# Designing a minibinder for a thioredoxin domain

The site on this thioredoxin domain-containing protein from Pseudomonadota posed a mixed chemical problem. Its loops and short helical stretches offered nonpolar side chains to be covered, among them Trp50, Met117 and Leu110, interspersed with charges and backbone groups that cost energy to bury without a partner.

Target sequence: MALTMMTRLPVQAAEVGHPAPRFELPGRAGAISLDAYKGKVVYLDFWASWCGPCKQSFPWMNTMQERYRDQGLRVVAINVDQKSDDASSFLKDNPASFDIAFDPAGKTPLVYDNKGMPGSVLIGPDGKVLMVHSGFKQQERAELERRIQLALAAAGNAR

Starting binder, 94 residues: QRILSAEEVIERFKKLLEEVEGLPEKALVRIRVKDREYNVKVNREQGKFIFNPGIYIEPSFLIRQLRLLAEEGVSEDDVSIEIEPLDEDEEFER

Structure prediction before any mutation:
């Protein structure tokens, strides 16, 4: 006899100060797992081919990855397109130097309580959520980068 | 209490979006299923959603979210899918 409590979705969302929900998803060059980034600051992005502002966020994320990789930043972008051709077409026009994971079922954004695109979550080296952000506006870039810098500085001091 | 299937929840959503001729040019779509709530601003022109700059939720993605939330059924009391017209000057927080 199965207990009804055993079939419910995880109730944990991405909340500042709490562990980020775990995931393991197919990527372009093998599986992408949140646990593999332990010890790194992760900028997690949710995106789709139909997301206009994602065209602006992708170049910025490339710059963030290039600028901060050696300081321990890893940008990880989770795609939710149902059709892989739509994701591939977007990536052809908007190349990414950072890790791409695929979640056509949309389970990961549901677990994170990410309601629209783009959405982002900054995760510390201990796996705890540092920031949750919705959307992407060009005037927000400086503040988002400041948050990344603060997270990297804090990670360096904790060593 | 009546238990709705994922297909019934999705059909309510699709029917509301497809059957309402004359929806306001601006509207708020309010969706609550279990512990999840979606508030989506929509501009309608000729039956199509026009996403606002900034944050988007495409209907097909939302349908997949509703399917996951209701995959084992959901009490009718845990579901609300409504459209509210917006005046030109009204603003909502998401």
């Amino acid at each position: 006899m199965a207990l009804t409590m055993m079939t419910r979705l995880p109730v944990q969302a991405a909340e500042v100060g709490h562990p980020a929900p775990r995931f393991e998803l197919p990527g372009r060059a093998g599986a992408i797992s949140l646990d593999a980034y332990k010890g790194k600051v992760v900028y997690l992005d949710f995106w789709a081919s139909w997301c206009g502002p994602c065209k602006q966020s992708f170049p910025w994320m490339n710059t963030m990855q290039e600028r901060y990789r050696d300081q321990g930043l890893r940008v990880v972008a989770i795609n939710v397109d149902q059709k892989s051709d739509d994701a591939s077409s977007f990536l052809k026009d908007n190349p990414a130097s950072f890790d791409i994971a695929f979640d056509p079922a949309g389970k990961t954004p549901l677990v994170y309580d990410n309601k629209g695109m783009p959405g982002s979550v900054l995760i510390g080296p201990d796996g705890k959520v540092l920031m949750v952000h919705s959307g992407f506006k060009q005037q927000e870039r400086a503040e988002l980068e400041r948050r990344i810098q603060l997270a990297l500085a804090a990670a360096g001091n904790a060593r | 209490q009546r238990i709705l299937s994922a297909e019934e929840v999705i059909e309510r959503f699709k029917k509301l979006l497809e059957e309402v001729e004359g929806l306001p040019e601006k509207a708020l779509v309010r969706i609550r299923v279990k512990d999840r709530e979606y508030n989506v601003k929509v501009n309608r022109e000729q039956g199509k959603f026009i996403f606002n700059p900034g944050i988007y939720i495409e209907p097909s993605f939302l349908i997949r979210q509703l399917r996951l939330l209701a995959e084992e059924g959901v009490s009718e009391d845990d579901v609300s899918i409504e459209i509210e017209p917006l005046d030109e000057d009204e603003e909502f927080e998401r």

Every structure and binding outcome here came from computation, and none was measured.

In the starting model, the binder's second helix laid Phe61, Arg64, Gln65, Leu68 and Leu69 against the target, while its second strand (Arg36 to Tyr38) and fourth strand (including Ile55 and Tyr56) met the loop around the target's Lys115. Each variant was made from, and compared with, the parent sequence, meaning the best design up to that point. All edits were to the binder.

## 1. Gly54→Gln/Ile57→Tyr/Leu68→His

With Gly54→Gln/Ile57→Tyr/Leu68→His, the target was predicted to be held far more weakly. No reliable binding arrangement emerged. The binder's Gly54 and Ile57 had only grazed the target, while Leu68 had rested against the target's Lys107 and Leu110. Crowding at the strand or a polar ring at the helix could each have been responsible.

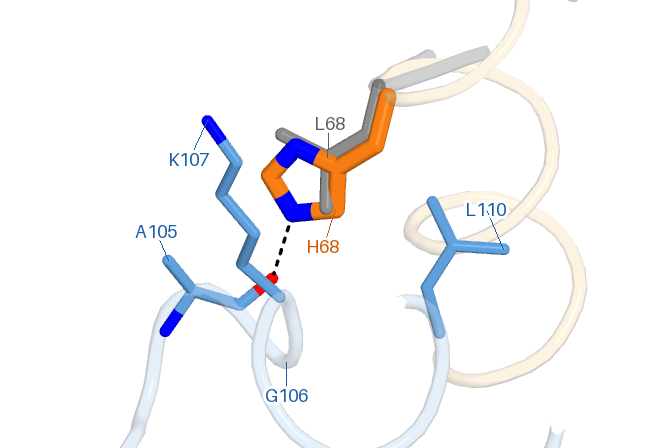
Leu68→His beside the target's Lys107 and Leu110, with the old side chain gray, the new one orange and target residues blue. These views use one predicted model apiece and draw its polar contacts as dashes; the description keeps to bonds found in a majority of the models.

## 2. Arg64→Tyr/Glu72→Arg

Modelling placed Arg64→Tyr/Glu72→Arg far below the parent sequence, with no dependable placement on the target. Arg64 had donated hydrogen bonds to the backbone of the target's Val80 and Pro104, which a rigid tyrosine might struggle to reach. The second edit reversed a loop charge beside the target's Thr7.

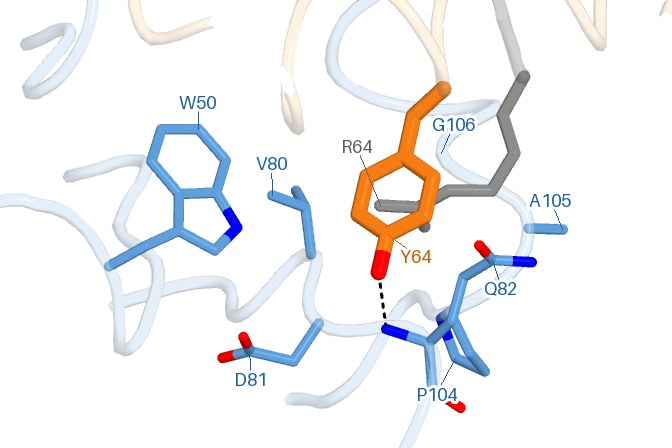
Arg64→Tyr near the target's Val80, Gln82 and Pro104.

## 3. Tyr56→Arg/Gln65→Val

For Tyr56→Arg/Gln65→Val, predicted binding suffered severely, and the complex was left uncertain. Tyr56 had covered the target's Trp50 and Pro53, a nonpolar patch that plausibly disfavored a charge. Valine at 65 also lacked the amide that had bonded to the backbone of the target's Gly106.

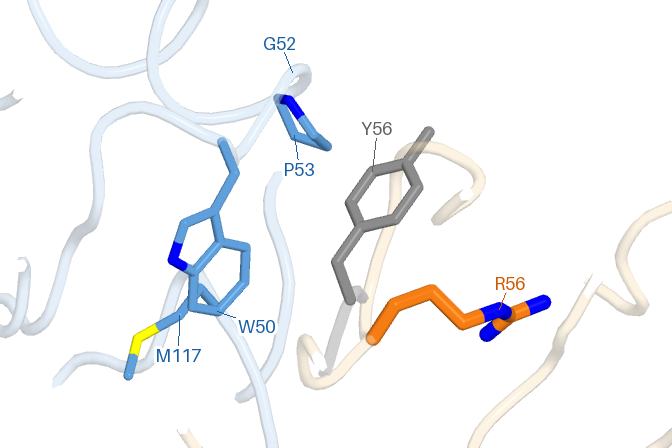
Tyr56→Arg beside the target's Trp50, Pro53 and Met117.

## 4. Tyr56→Asn/Leu68→Ala

Adopting Tyr56→Asn/Leu68→Ala was expected to loosen the hold greatly. The model found no convincing fit. Asparagine put a polar group where the ring had met the target's Trp50 and Pro53, and alanine offered little to reach its Lys107 and Leu110. Lost nonpolar contact at either site was a reasonable explanation.

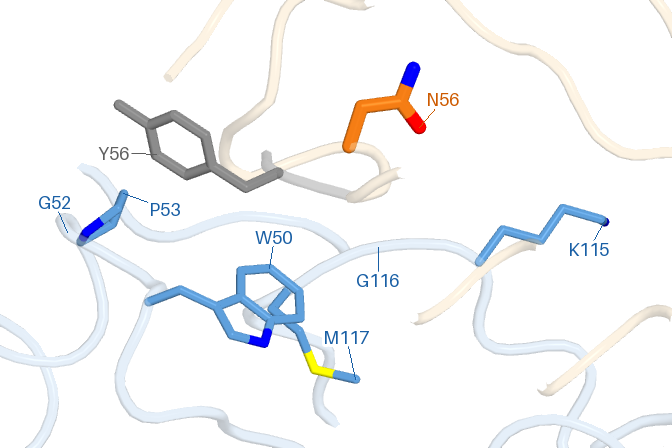
Tyr56→Asn near the target's Trp50, Pro53 and Met117.

## 5. Ile3→Val/Gly54→Pro/Asp77→Glu

Ile3→Val/Gly54→Pro/Asp77→Glu ranked far below the parent sequence in the prediction. Binder positions 3 and 77 made no lasting contact before or after. Pro54 leaned on the target's Lys137, where glycine had only brushed the surface, so the contacts did not explain the loss. Proline's restricted backbone may have suited the strand poorly.

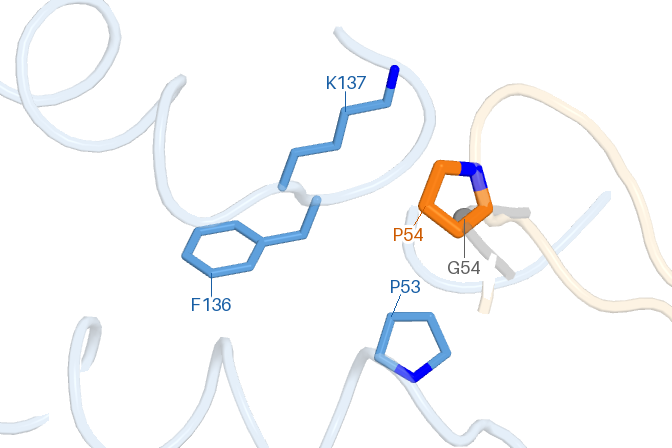
Gly54→Pro beside the target's Pro53, Phe136 and Lys137.

## 6. Glu37→Gln/Tyr56→Phe

On Glu37→Gln/Tyr56→Phe, the prediction was that binding suffered. Both binder positions kept their backbone hydrogen bonds, to the target's Lys115 and Met117 respectively. Phe56 still met the target's Pro53 but no longer its Trp50. That loss, or the removal of a negative charge near Lys115, may have mattered.

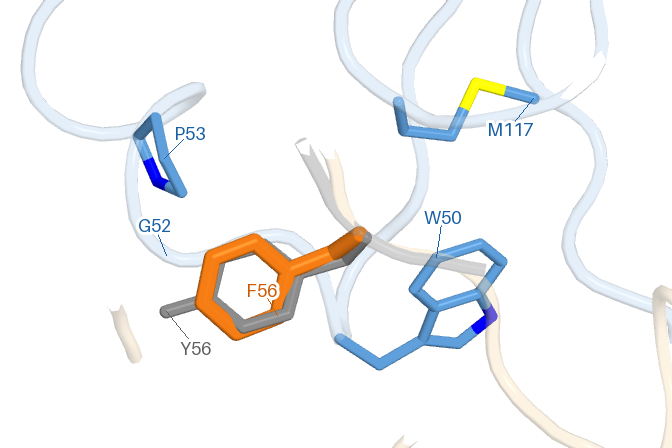
Tyr56→Phe beside the target's Trp50, Pro53 and Met117.

## 7. Ile55→Met/Phe61→Ser/Arg94→Phe

Ile55→Met/Phe61→Ser/Arg94→Phe gave a far weaker predicted hold. Phe61 had nestled among the target's Trp50, Val80, Pro109 and Met117, and serine reached only Trp50, making the vacated pocket the likeliest cause. Met55 added contact with the target's Met117, and binder position 94 stayed clear. The binder's Gln65 shifted its hydrogen bond from the target's Gly106 to Asn114.

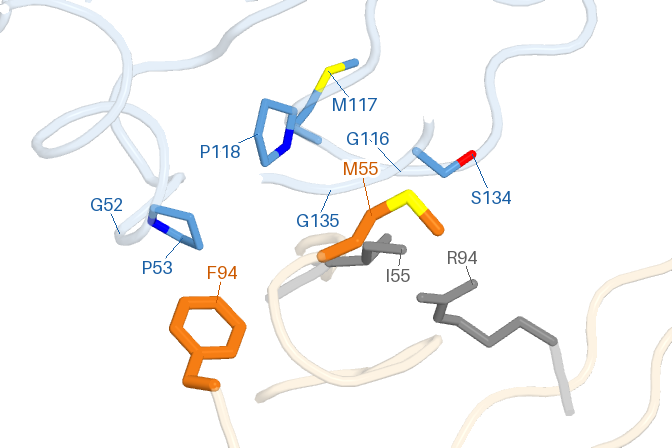
Ile55→Met and Arg94→Phe, with the target's Gly116, Met117 and Ser134.

## 8. Glu58→Leu/Arg64→Gln

Modelling put Glu58→Leu/Arg64→Gln about level with the parent sequence, which was retained. Leu58 gave up a hydrogen bond to the target's Trp50 but still lay against it. Gln64 bonded to the backbone of the target's Pro104 and Ala105 instead of Val80 and Pro104, and the binder's Ser60 gained a backbone hydrogen bond to the target's Gln82. A neutral donor apparently could serve at 64, although offsetting effects were possible.

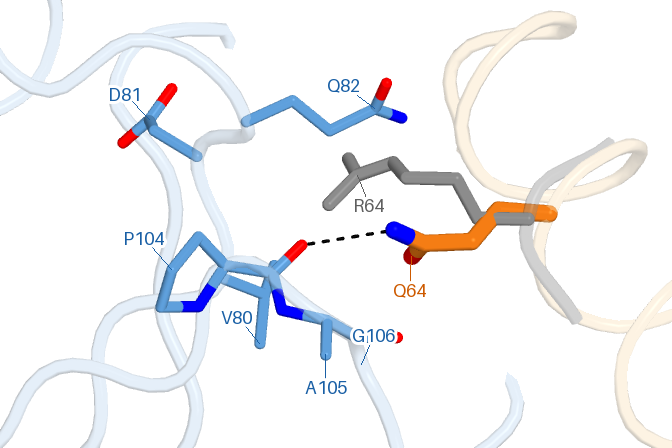
Arg64→Gln near the target's Gln82, Pro104 and Ala105.

## 9. Leu68→Phe/Leu69→Val/Glu72→Arg

For Leu68→Phe/Leu69→Val/Glu72→Arg, computed binding fell sharply, and no trustworthy complex formed. Both binder leucines had touched the target's Leu110. Their replacements were still nonpolar, suggesting that shape mattered, but the charge reversal at 72, shared with variant 2, could also have done the damage.

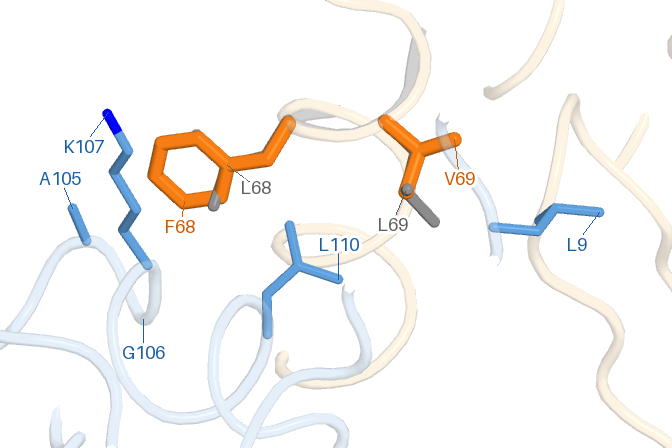
Leu68→Phe and Leu69→Val around the target's Lys107 and Leu110.

## 10. Arg36→Asn/Tyr38→Arg/Leu69→Asn

Under Arg36→Asn/Tyr38→Arg/Leu69→Asn, the target was expected to be held much more weakly. The binder's position became uncertain. Arg36 had formed a salt bridge with the target's Asp113 and a hydrogen bond to its Leu110 backbone, a pairing that short, neutral asparagine could not reproduce. The other edits put a positive charge near the target's Lys115 and a polar group by its Leu110, so all three were suspect.

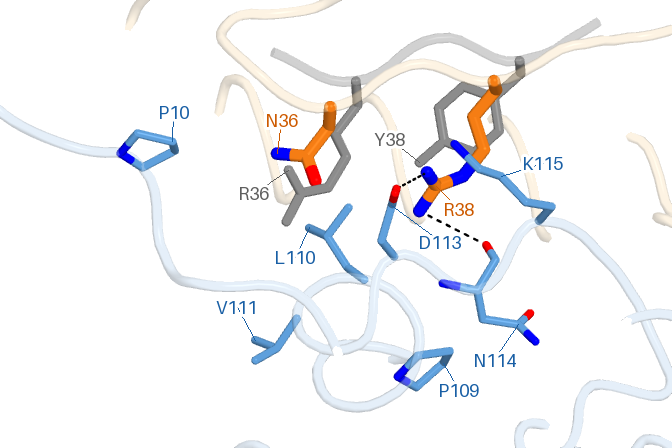
Arg36→Asn and Tyr38→Arg near the target's Leu110, Asp113 and Lys115.

## 11. Tyr56→Leu/Ile57→Leu

The calculation placed Tyr56→Leu/Ile57→Leu far below the parent sequence. Leu56 merely skimmed the target, losing both the close fit against its Trp50 and Pro53 and the backbone hydrogen bond with its Met117. Binder position 57 remained marginal. Nonpolar character alone seemed insufficient to seat this strand.

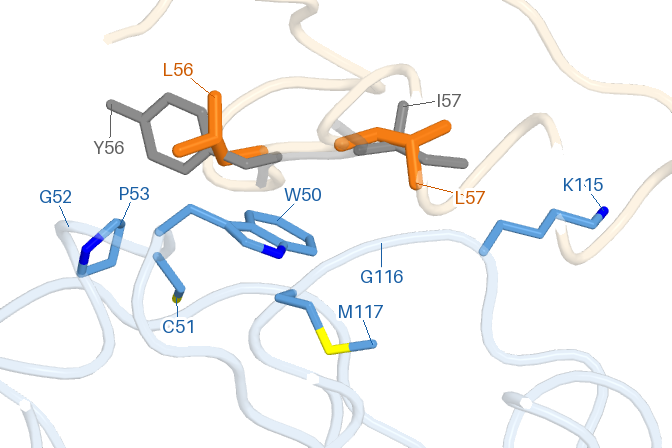
Tyr56→Leu and Ile57→Leu near the target's Trp50, Gly116 and Met117.

## 12. Tyr38→His/Phe61→Met

With Tyr38→His/Phe61→Met, predicted binding suffered heavily, and the model settled on no clear arrangement. Tyr38 had lain along the target's Lys115, and Phe61 had filled the pocket between its Trp50 and Met117. Flexible methionine may have been a poor substitute for a flat ring, though histidine's share was unknown.

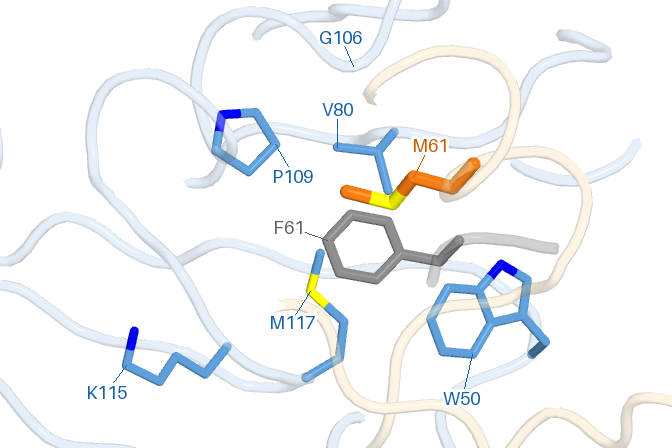
Phe61→Met among the target's Trp50, Val80, Pro109 and Met117.

## 13. Phe51→Ser/Glu58→Asp/Arg94→Gln

Adopting Phe51→Ser/Glu58→Asp/Arg94→Gln was predicted to tighten the hold, and this variant became the parent sequence. The shorter Asp58 stayed against the target's Trp50 without glutamate's hydrogen bond, while binder positions 51 and 94 made no persistent contact. The contacts did not explain the gain, but together with variant 8 they suggested that this hydrogen bond was dispensable.

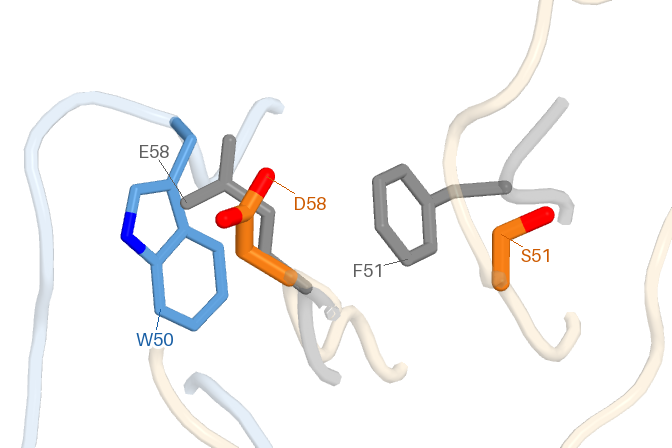
Glu58→Asp and Phe51→Ser, with the target's Trp50.

## 14. Tyr56→Val/Ile81→Phe

Modelling ranked Tyr56→Val/Ile81→Phe above the parent sequence, and both edits were carried forward. Val56 preserved contact with the target's Trp50 and Pro53 and the backbone bond to its Met117. The binder's Gly54 gained a backbone hydrogen bond with the target's Phe136. Valine, which favors strands, may have seated this segment better than phenylalanine or leucine had. Phe81 lay off the interface, but an effect through the fold could not be excluded.

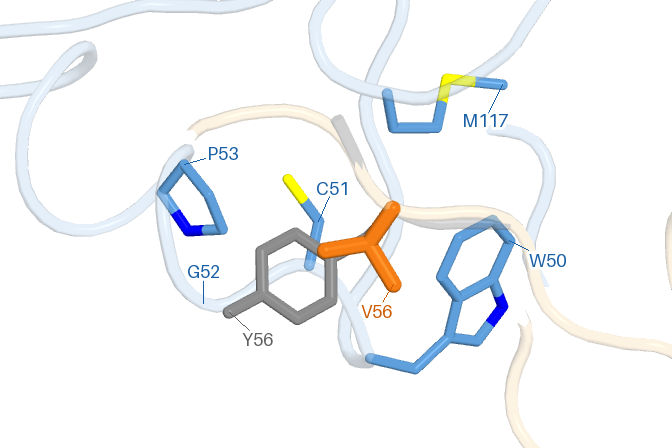
Tyr56→Val beside the target's Trp50, Pro53 and Met117.

## 15. Pro53→Glu/Ile55→Gly

For Pro53→Glu/Ile55→Gly, predicted binding improved, making this the new parent sequence. The binder's Pro53 had scarcely reached the target's Lys137, whereas Glu53 lay against its Lys115. Gly55 largely gave up isoleucine's contacts with the target's Gly116, Ser134 and Gly135.

Elsewhere, the binder's Arg36 and Ser51 gained hydrogen bonds to the backbone of the target's Val111 and Lys115 respectively, and its Glu93 formed a salt bridge with the target's Lys137. The binder's Tyr38 left Lys115, and the hydrogen bonds from its Gly54 and Gln65 disappeared. Removing proline and a bulky side chain may have let the strand settle differently.

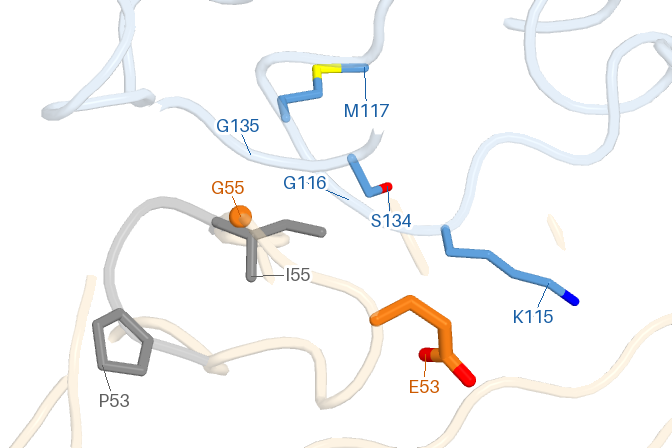
Ile55→Gly and Pro53→Glu near the target's Lys115, Gly116 and Ser134.

## 16. Phe61→Glu/Leu68→Val

With Phe61→Glu/Leu68→Val, the modelled hold was far weaker. Val68 still touched the target's Lys107 and Leu110, but Glu61 kept only its Trp50, pointing to the poorly filled nonpolar pocket as the main cause. The new contacts of the binder's Arg36, Ser51 and Glu53 vanished, and added contact from its Tyr38 and Arg64 did not compensate.

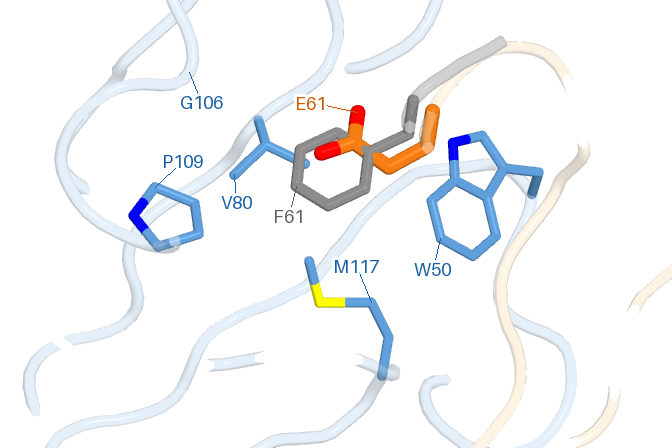
Phe61→Glu among the target's Trp50, Val80, Pro109 and Met117.

## 17. Glu37→Gly/Leu69→Phe

The prediction put Glu37→Gly/Leu69→Phe below the parent sequence. Gly37 kept the backbone bond to the target's Lys115, and Phe69 still met its Leu110. However, the binder's Arg36 no longer rested on Leu110 or bonded to the target's Val111. A more flexible strand or a bulkier neighbor may have displaced it.

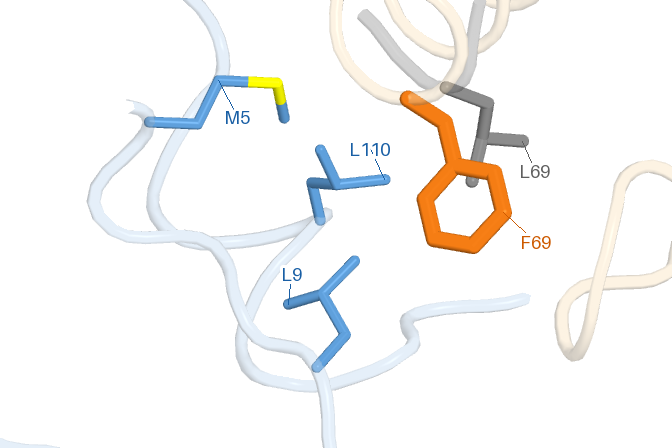
Leu69→Phe beside the target's Met5, Leu9 and Leu110.

## What this target wants from a binder

The best design was variant 15, which carried Phe51→Ser/Pro53→Glu/Ile55→Gly/Tyr56→Val/Glu58→Asp/Ile81→Phe/Arg94→Gln. It was predicted to bind far better than the start, with a confidently modelled interface.

Final binder: QRILSAEEVIERFKKLLEEVEGLPEKALVRIRVKDREYNVKVNREQGKFISNEGGVIDPSFLIRQLRLLAEEGVSEDDVSFEIEPLDEDEEFEQ

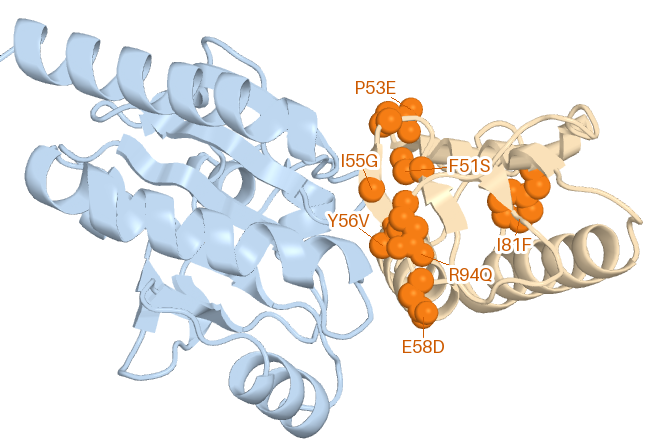
The final complex, with the target pale blue, the binder pale orange and side chains that differ from the start as orange spheres.

Because edits always came in groups, each positional preference remained an inference. On the helix, the predictions favored an aromatic Phe61 in the target's pocket of Trp50, Val80, Pro109 and Met117, and leucines at 68 and 69 against its Leu110. Binder position 64 suited a flexible hydrogen-bond donor, arginine or glutamine, facing the target backbone near Pro104.

On the strands, the predictions favored Arg36 paired with the target's Asp113, and backbone hydrogen bonds from binder positions 37 and 56 to the target's Lys115 and Met117. Compact Val56 covered the target's Trp50, Cys51 and Pro53, with Gly55 beside it and Asp58 also against Trp50. At the edges, the binder's Ser51 and Glu53 met the target's Lys115, and its Glu93 paired with Lys137.

The predictions argued against polar or charged side chains at binder positions 56 and 61, against replacing Gly54 or Glu37, and against resizing the leucines at 68 and 69. Even mild nonpolar swaps appeared in variants with weaker predicted binding, so the models favored a close match of shape and well-placed backbone hydrogen bonds over added bulk.